# Mutating an antibody Fv against an Arcobacteraceae phage tail assembly protein

Target, the phage tail assembly protein: MSNTVKLKAKLDDVIIELEGELKVGGKPVSKIIMRQPLIKDIKLVNHIEDEIENNATLIANLTGHTVEEIESLPTHIFEALIEGLQSFQSSKEVMS

Starting Fv: VH: EVQLVESGGGLVQPGGSLRLSCAASGFSVSDSYIHWVRQAPGKGLEWVASILAVLGDTYYADSVKGRFTISADTSKNTAYLQMNSLRAEDTAVYYCARSNPYVYGADFDYWGQGTLVTVSS VL: DIQMTQSPSSLSASVGDRVTITCRASQSVSFFLAWYQQKPGKAPKLLIYSNTKLQSGVPSRFSGSRSGTDFTLTISSLQPEDFATYYCQQRYKGGIYTFGQGTKVEIK

Computed backbone of the complex, before any changes:
Amino acid sequence: MSNTVKLKAKLDDVIIELEGELKVGGKPVSKIIMRQPLIKDIKLVNHIEDEIENNATLIANLTGHTVEEIESLPTHIFEALIEGLQSFQSSKEVMS
Amino acid sequence: EVQLVESGGGLVQPGGSLRLSCAASGFSVSDSYIHWVRQAPGKGLEWVASILAVLGDTYYADSVKGRFTISADTSKNTAYLQMNSLRAEDTAVYYCARSNPYVYGADFDYWGQGTLVTVSS
Amino acid sequence: DIQMTQSPSSLSASVGDRVTITCRASQSVSFFLAWYQQKPGKAPKLLIYSNTKLQSGVPSRFSGSRSGTDFTLTISSLQPEDFATYYCQQRYKGGIYTFGQGTKVEIK
């Protein structure tokens, strides 16, 4: 039985549901929605060598928040957004 | 299932050259960082080089700059490490590994089995 | 320039022991750290990413923590399959990755 190579990519937005009241930019937020990153999103941040600034800037661009807003999030929320970034990497079956 | 398979190791004399291959399956090399990590006999892990193929960005350890070149052929879903001007201290098992390109400083979640390079007179 | 110091370099322990391994960064330029397990003749395997997160399939007896530039891997109750060498890793400026020198966990 031969297998055909098929590329599967996760195309859905990442949604972080927030319990309780969190304010972002002074406004209450119940969820943060992060769109699928594009090659140009990586390109825009690739020059940033500071780990926190690099990751926060990419997240800001994908969520429509400012970098300052993302960097002001509680640590566990920021870590959940990093988990969301990790989920965008594609996987595929390979024909043998 | 994500797999990485290294090949091209062998015995080479000092000053010689070898090209290692890292064949990927279950993911696209163009959507990943690919790293080379080596381990000398009885020693720890040493990062060697990284490539982000989609942007053409490459990174090298100081110990190999100017001698090693990392590259990728996306049509073959394979990364390469061209090793020139080899030295005895380059003797090691060479692993390839991948990381998520969307997370700066991402961990290496999948590794190949390694290929042995021996540099000896 | 940037080095990670793992301690101890080796330890002997019995099944059921609590084991703690520390990795200290020479600079606090990186926030996240990963831990890898390596058995003889095998490739390293990711255990912990982002300081505290367990990789899929890793038993809950493994945990990671951070205090400043000190990062800790803990095995709450050592099992026979945990006798291995453990490495920490970070990424630094210029796209450079650094591993600790390793900690070998041996049977007592």

Binder residues are marked HC (heavy chain) or LC (light chain), and unmarked residues belong to the target. Numbering is sequential along each chain. All structures and outcomes were computed, and no affinity was measured.

The largely helical site had a hydrophobic patch (P37, I42, I82, L85, F88) bordered by amides (N46, N54, N55, Q86, Q89) and acids (E49, E51, E83). Each round mutated the best design so far, called the parent.

## CDR-H3 and its surroundings

Round 1 introduced HC F27E/Y102L/Y104H/D107R, written hereafter in the form HC F27→E/Y102→L/Y104→H/D107→R. HC Y102 lay on the hydrophobic patch, HC Y104 hydrogen-bonded to the E49 backbone, and the others made marginal contact. With these mutations, the binder was predicted to bind far less avidly. No reliable pose emerged, possibly because both central tyrosines were lost.

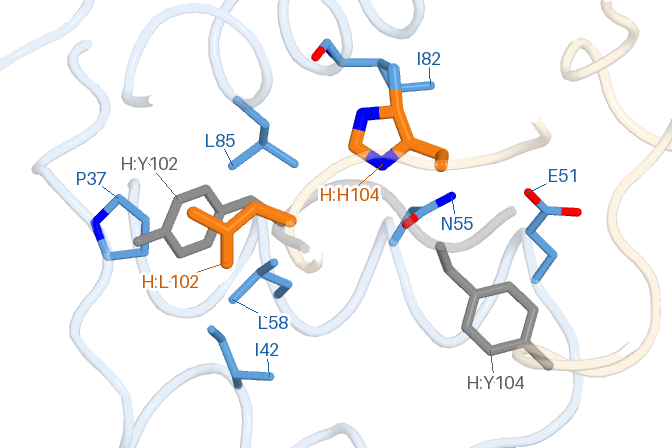
HC Y102→L/Y104→H near I42, E51 and L85, with old side chains gray, new ones orange and target residues blue. Throughout, dashed lines are the polar contacts of just the one model drawn; only those that persist from model to model count as bonds in the text.

In round 2, HC S99→T/D109→E changed two residues that only grazed Q89. The variant lost much of its predicted affinity and could not be placed confidently. Such faint contacts did not explain the loss.

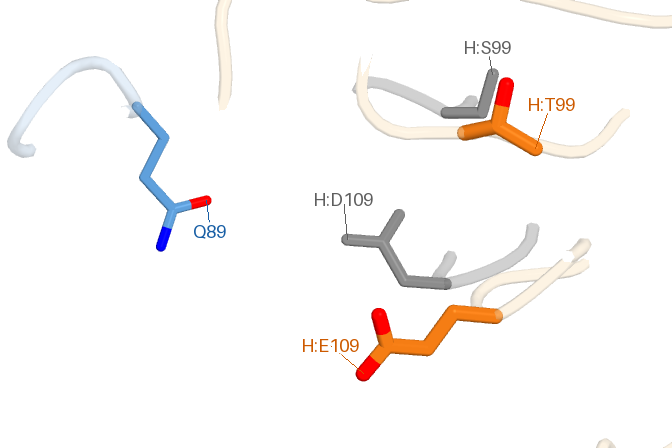
HC S99→T/D109→E beside Q89.

Round 3, HC Y102→I/Y104→I, replaced the rings resting on the patch and on E49, E51 and N54. The pair lowered predicted affinity. The pose was uncertain, but isoleucine may have lacked the reach needed at one or both positions.

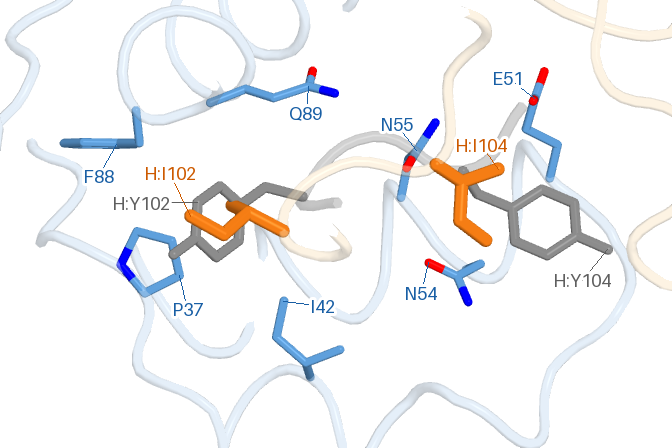
HC Y102→I/Y104→I near P37, I42, E51 and N54.

Round 4 combined HC S28→W/S99→Y/N100→S with LC Y49→N. The serines were peripheral, whereas HC N100 hydrogen-bonded to the Q86 backbone and LC Y49 to E83. The computed binding outlook was strongly negative. Without a dependable pose, lost bonds could not be distinguished from added bulk as the cause.

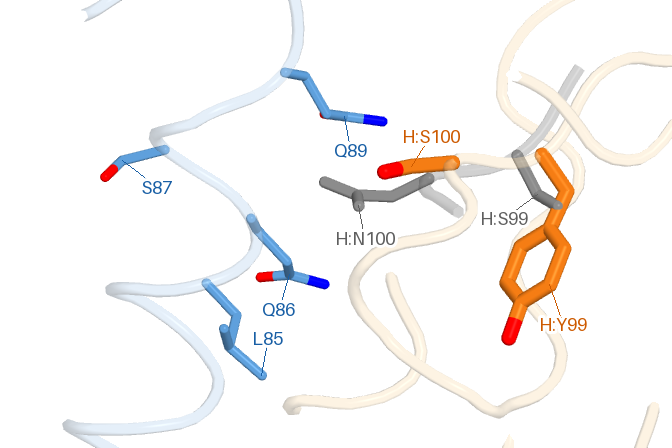
HC S99→Y/N100→S near L85, Q86 and Q89.

## The N46–N55 stretch and the hydrophobic patch

Round 5, LC G94→Q, altered a glycine whose backbone hydrogen-bonded to E49. With glutamine, the binder was expected to bind less avidly. The new side chain reached the N46 backbone, but the E49 bond and LC K93's packing on E49 disappeared. Glycine probably allowed a loop shape suited to E49.

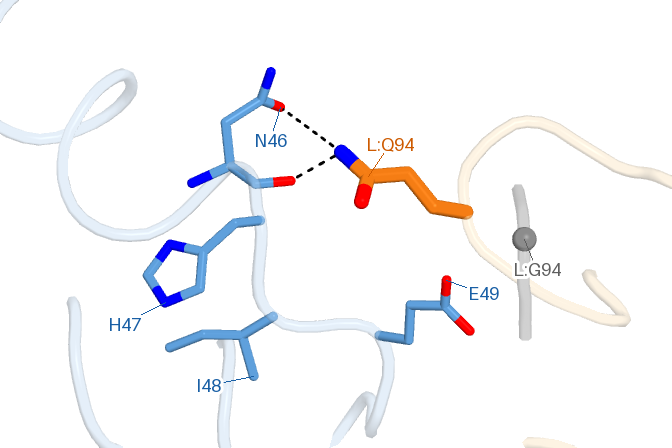
LC G94→Q beside N46, H47, I48 and E49.

Round 6 joined HC D57→S/Y102→W/Y104→R with LC S50→T. HC D57 hydrogen-bonded to N46, the tyrosines occupied the patch and the E49 loop, and LC S50 had no stable contact. The variant gained predicted affinity and became the parent.

HC W102 covered P37, L38, I42 and L85, while HC R104 hydrogen-bonded to the N46 side chain and the backbones of N46 and I48. HC S57 and LC T50 made little contact. The broad indole plausibly suited the nonpolar surface, and arginine's long, donor-rich side chain the backbone carbonyls, although neither mutation was made alone.

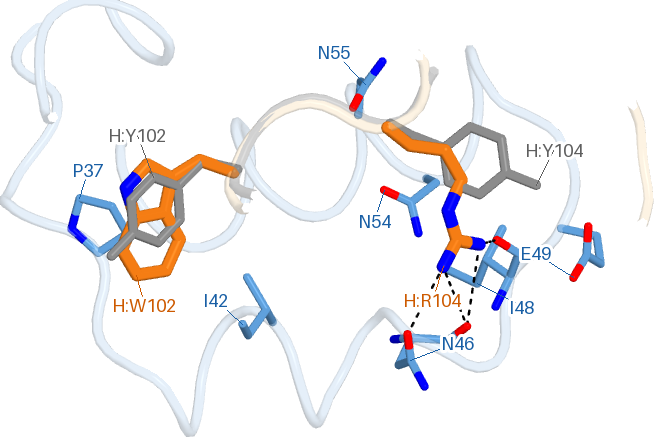
HC Y102→W/Y104→R among P37, I42, N46 and I48.

Round 7, HC R104→V, exchanged the side chain bonded to N46 and I48. This reduced predicted affinity. Valine still lay against E51 and N54 and kept the backbone bond to N55, suggesting that arginine's advantage came from its polar tip.

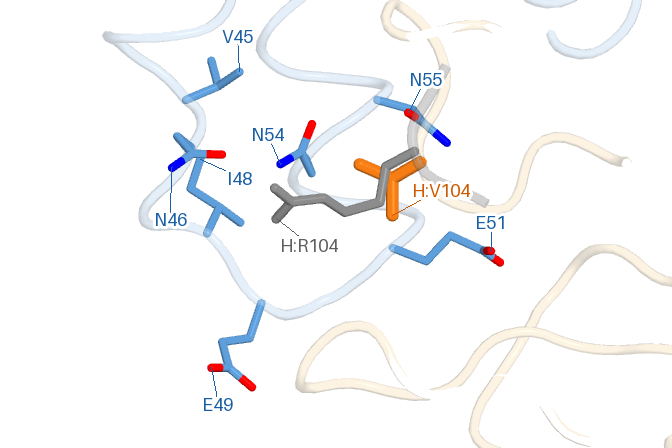
HC R104→V near N46, I48, E51 and N54.

Round 8 made HC V103→T/D109→Q. The valine sat against I82, L85 and Q86, and the aspartate skimmed Q89. The predicted effect on binding was negative. Threonine retained only L85, and HC R104 lost its bond to the N46 backbone. A hydroxyl probably suited this nonpolar spot poorly, though the second mutation may have contributed.

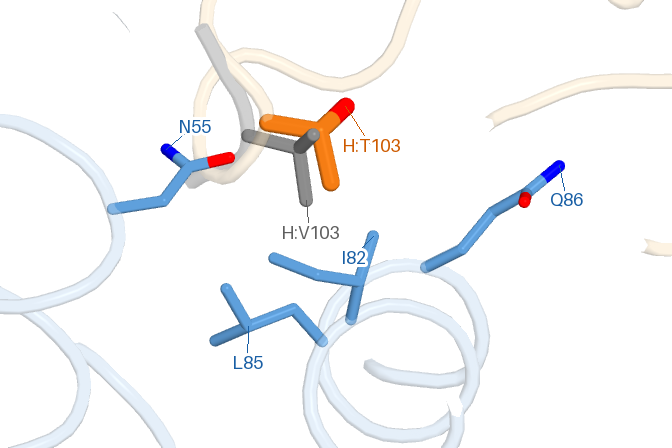
HC V103→T beside I82, L85 and Q86.

Round 9 introduced HC L55→S/N100→H/W102→T/G105→H. The leucine contacted I42, K43 and N46, the asparagine bonded to Q86, the tryptophan covered the patch, and the glycine brushed E51. With this set, modelled binding was far weaker. No reliable pose remained, perhaps because small polar residues replaced two large hydrophobic ones.

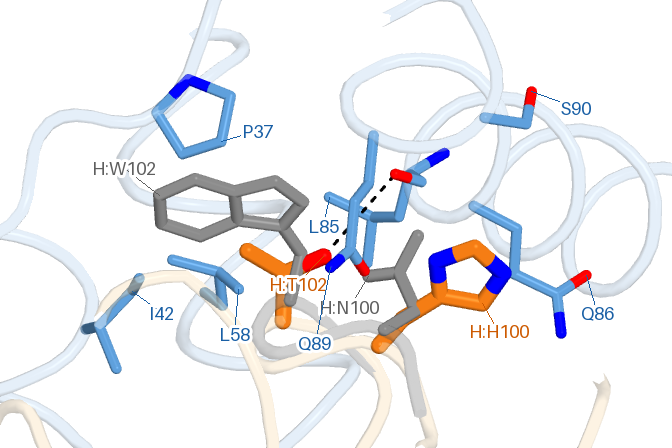
HC N100→H/W102→T near P37, I42, L85 and Q86.

Round 10 tested HC V54→Y/Y59→H/N100→Y/P101→T. HC V54 rested on I39 and HC N100 bonded to Q86, while HC P101 grazed I42 and HC Y59 had no lasting contact. The variant lost predicted affinity sharply. Its placement was uncertain, but crowding by the new rings or loss of proline's rigidity could have been responsible.

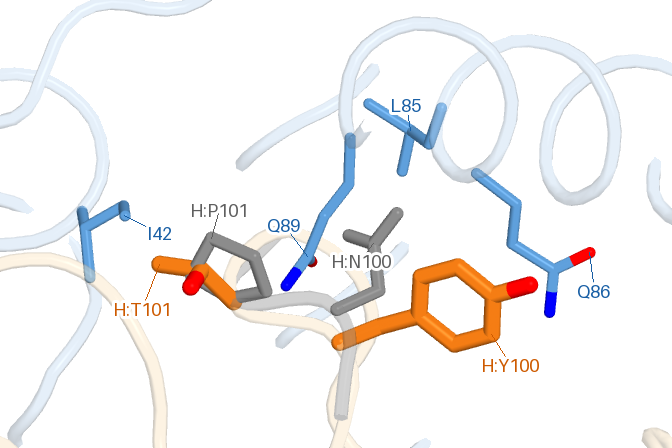
HC N100→Y/P101→T near I42, Q86 and Q89.

## The I82–Q86 helix face

Round 11, LC F32→I/Y49→S, replaced a phenylalanine lying on E51 and I82 and a tyrosine that bonded to E83 and leaned on Q86. The pair raised predicted affinity and was carried forward. Isoleucine kept I82, and serine kept the E83 bond. HC D107 now hydrogen-bonded to Q86, although it also lay near the like-charged E83. The smaller side chains may have let this helix settle closer to CDR-H3.

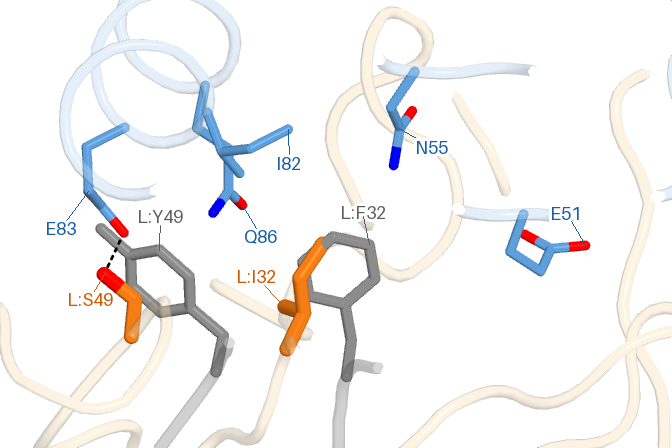
LC F32→I/Y49→S near E51, I82, E83 and Q86.

In round 12, LC F31→L/Y92→Q changed a residue packed against I52 and another that skimmed E51. The computed outlook was neutral, and the parent was retained. Leucine touched I52 and F78, and LC S30 gained a bond to E51, but LC N51 lost its packing on E79. These shifts may have cancelled out.

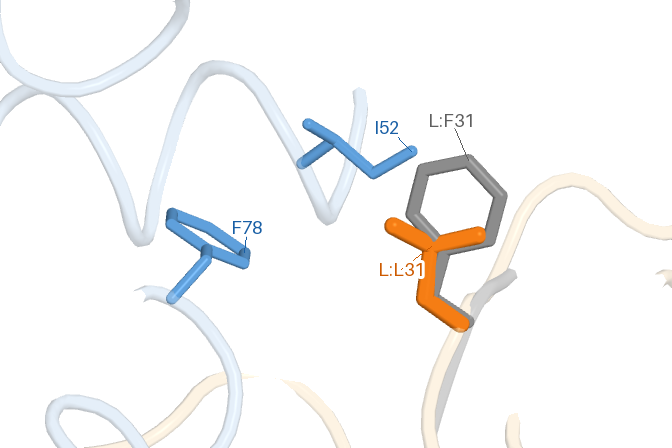
LC F31→L beside I52 and F78.

Round 13, HC D107→P, replaced the aspartate that bonded to Q86 and lay near E83. With proline, the binder was predicted to bind more avidly, and it became the parent. Proline scarcely contacted Q86, and LC R66 lost its bonds to T75 and E79, while LC F31 gained contact with I82. Relief of charge repulsion, perhaps with a stiffer loop, apparently outweighed the lost bonds. Arginine had also removed this acid in round 1, but among other mutations that could have masked any benefit.

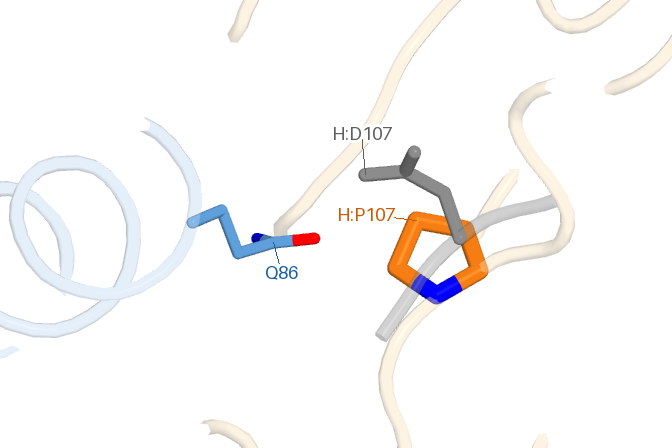
HC D107→P beside Q86.

## Around E49, E51 and E79

Round 14 combined HC S28→H/P101→W/R104→Q with LC I32→Y. HC R104 bonded to N46 and I48, LC I32 contacted E51 and I82, and the others touched little or nothing. The variant suffered a large loss of predicted affinity and had no dependable pose. Losing arginine probably contributed, as in round 7, and the larger rings may have added crowding.

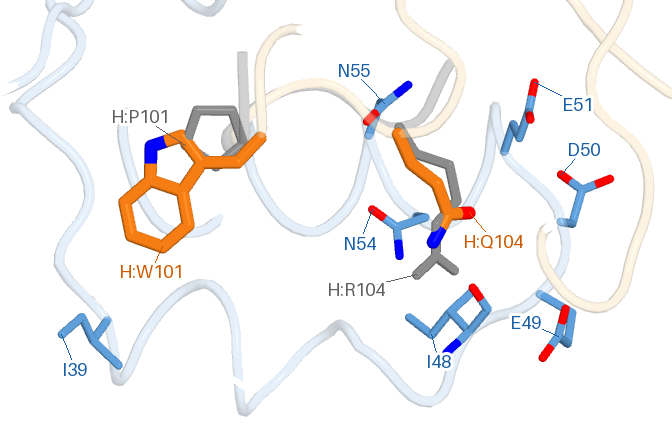
HC P101→W/R104→Q near I39, I48, E49 and E51.

Round 15 paired HC G26→R, at the interface edge by S91, with LC R91→E, at a salt bridge to E49. This left predicted affinity about unchanged, and the parent stayed. The new arginine found no stable partner, and the glutamate sat near the like-charged E51. New bonds from HC S57 to N46 and from LC G94 to E49 may have compensated.

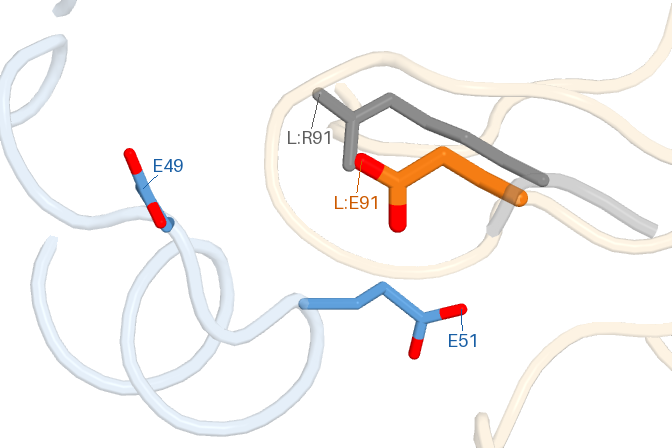
LC R91→E near E49 and E51.

Round 16 made HC L55→D/W102→L/R104→M with LC S30→N. The HC residues spanned K43, the patch and the N46–N55 stretch, while LC S30 brushed E51. The binding prediction was unfavorable. HC D55 bonded to N46 but gave up leucine's packing, HC L102 covered less of the patch, and HC M104 lacked arginine's side-chain bonds. LC R91 also lost its salt bridge. Both packing and polar losses probably contributed.

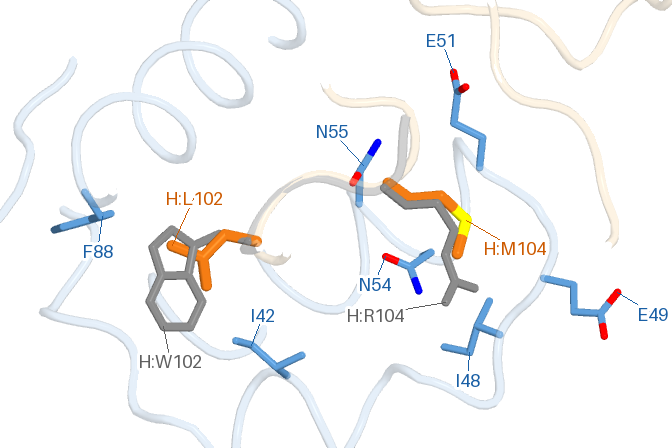
HC W102→L/R104→M near I42, E51, N54 and F88.

Round 17 joined HC G105→H with LC T52→H, at residues that only grazed E51 and E79, respectively. With both histidines, the binder was expected to bind far less avidly, even though each hydrogen-bonded to its neighboring glutamate. The contacts lost elsewhere had also been lost in round 15, so they did not explain the drop. Strain from replacing the loop glycine was one possibility.

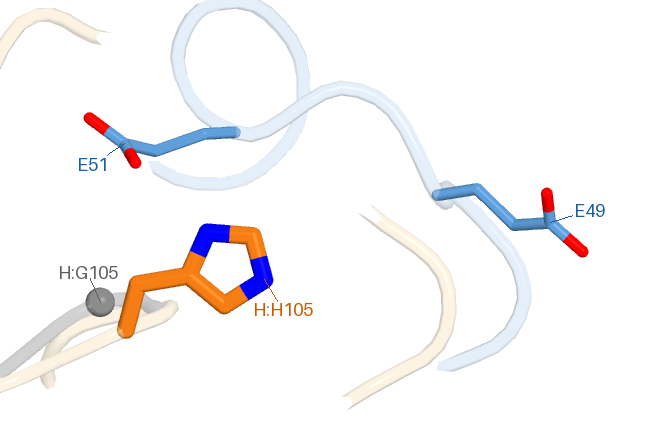
HC G105→H beside E49 and E51.

Round 18 combined HC F27→M/D31→T with LC T50→M/K93→S. The HC residues were peripheral, LC T50 bonded to E83 and Q86, and LC K93 lay against E49. The variant roughly kept its predicted affinity and was not adopted. LC M50 preserved packing on E79, I82 and E83 without threonine's bonds, and LC S93 hardly reached E49. Gains elsewhere, including HC T31 against I39, may have offset these losses.

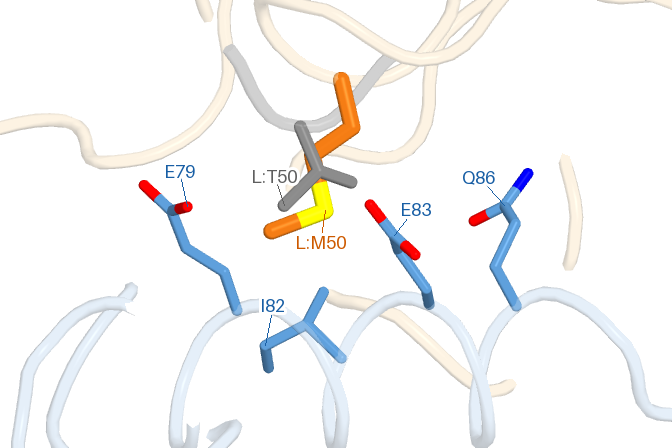
LC T50→M near E79, I82, E83 and Q86.

## The assembled interface

The best design came from round 13 and carried HC D57→S/Y102→W/Y104→R/D107→P and LC F32→I/Y49→S/S50→T. Its predicted binding was far better than that of the starting Fv, and its interface was modelled with confidence.

Final Fv: VH: EVQLVESGGGLVQPGGSLRLSCAASGFSVSDSYIHWVRQAPGKGLEWVASILAVLGSTYYADSVKGRFTISADTSKNTAYLQMNSLRAEDTAVYYCARSNPWVRGAPFDYWGQGTLVTVSS VL: DIQMTQSPSSLSASVGDRVTITCRASQSVSFILAWYQQKPGKAPKLLISTNTKLQSGVPSRFSGSRSGTDFTLTISSLQPEDFATYYCQQRYKGGIYTFGQGTKVEIK

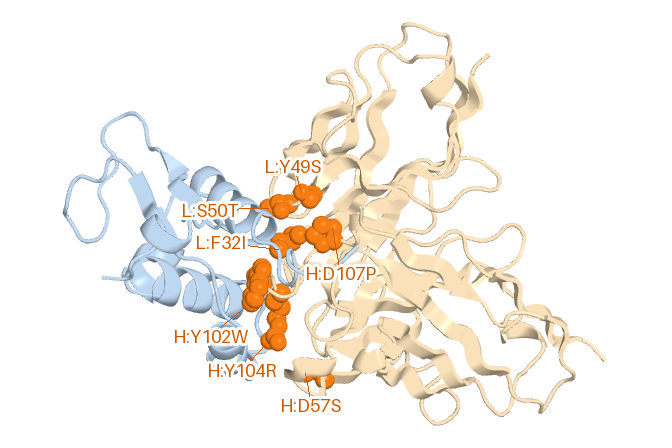
The final complex, with the target pale blue, the binder pale orange and mutated side chains as orange spheres.

The predictions favored an interface centered on CDR-H3: a large aromatic at HC 102 over the hydrophobic patch, a nonpolar residue at HC 103 against I82 and L85, and arginine at HC 104 reaching the N46 and I48 backbones. Hydrophobic HC V54 and HC L55 covered I39 and I42, and HC N100 bonded to Q86, though none was tested alone. Along the E79–Q86 helix face, the preferred combination was compact: isoleucine at LC 32, small hydroxyl residues at LC 49 and 50, and proline at HC 107.

The predictions disfavored an acid at HC 107 beside E83, smaller residues at HC 102 and 104, and variants replacing LC G94 or, less certainly, HC G105. Added hydrogen bonds did not by themselves ensure better predicted binding.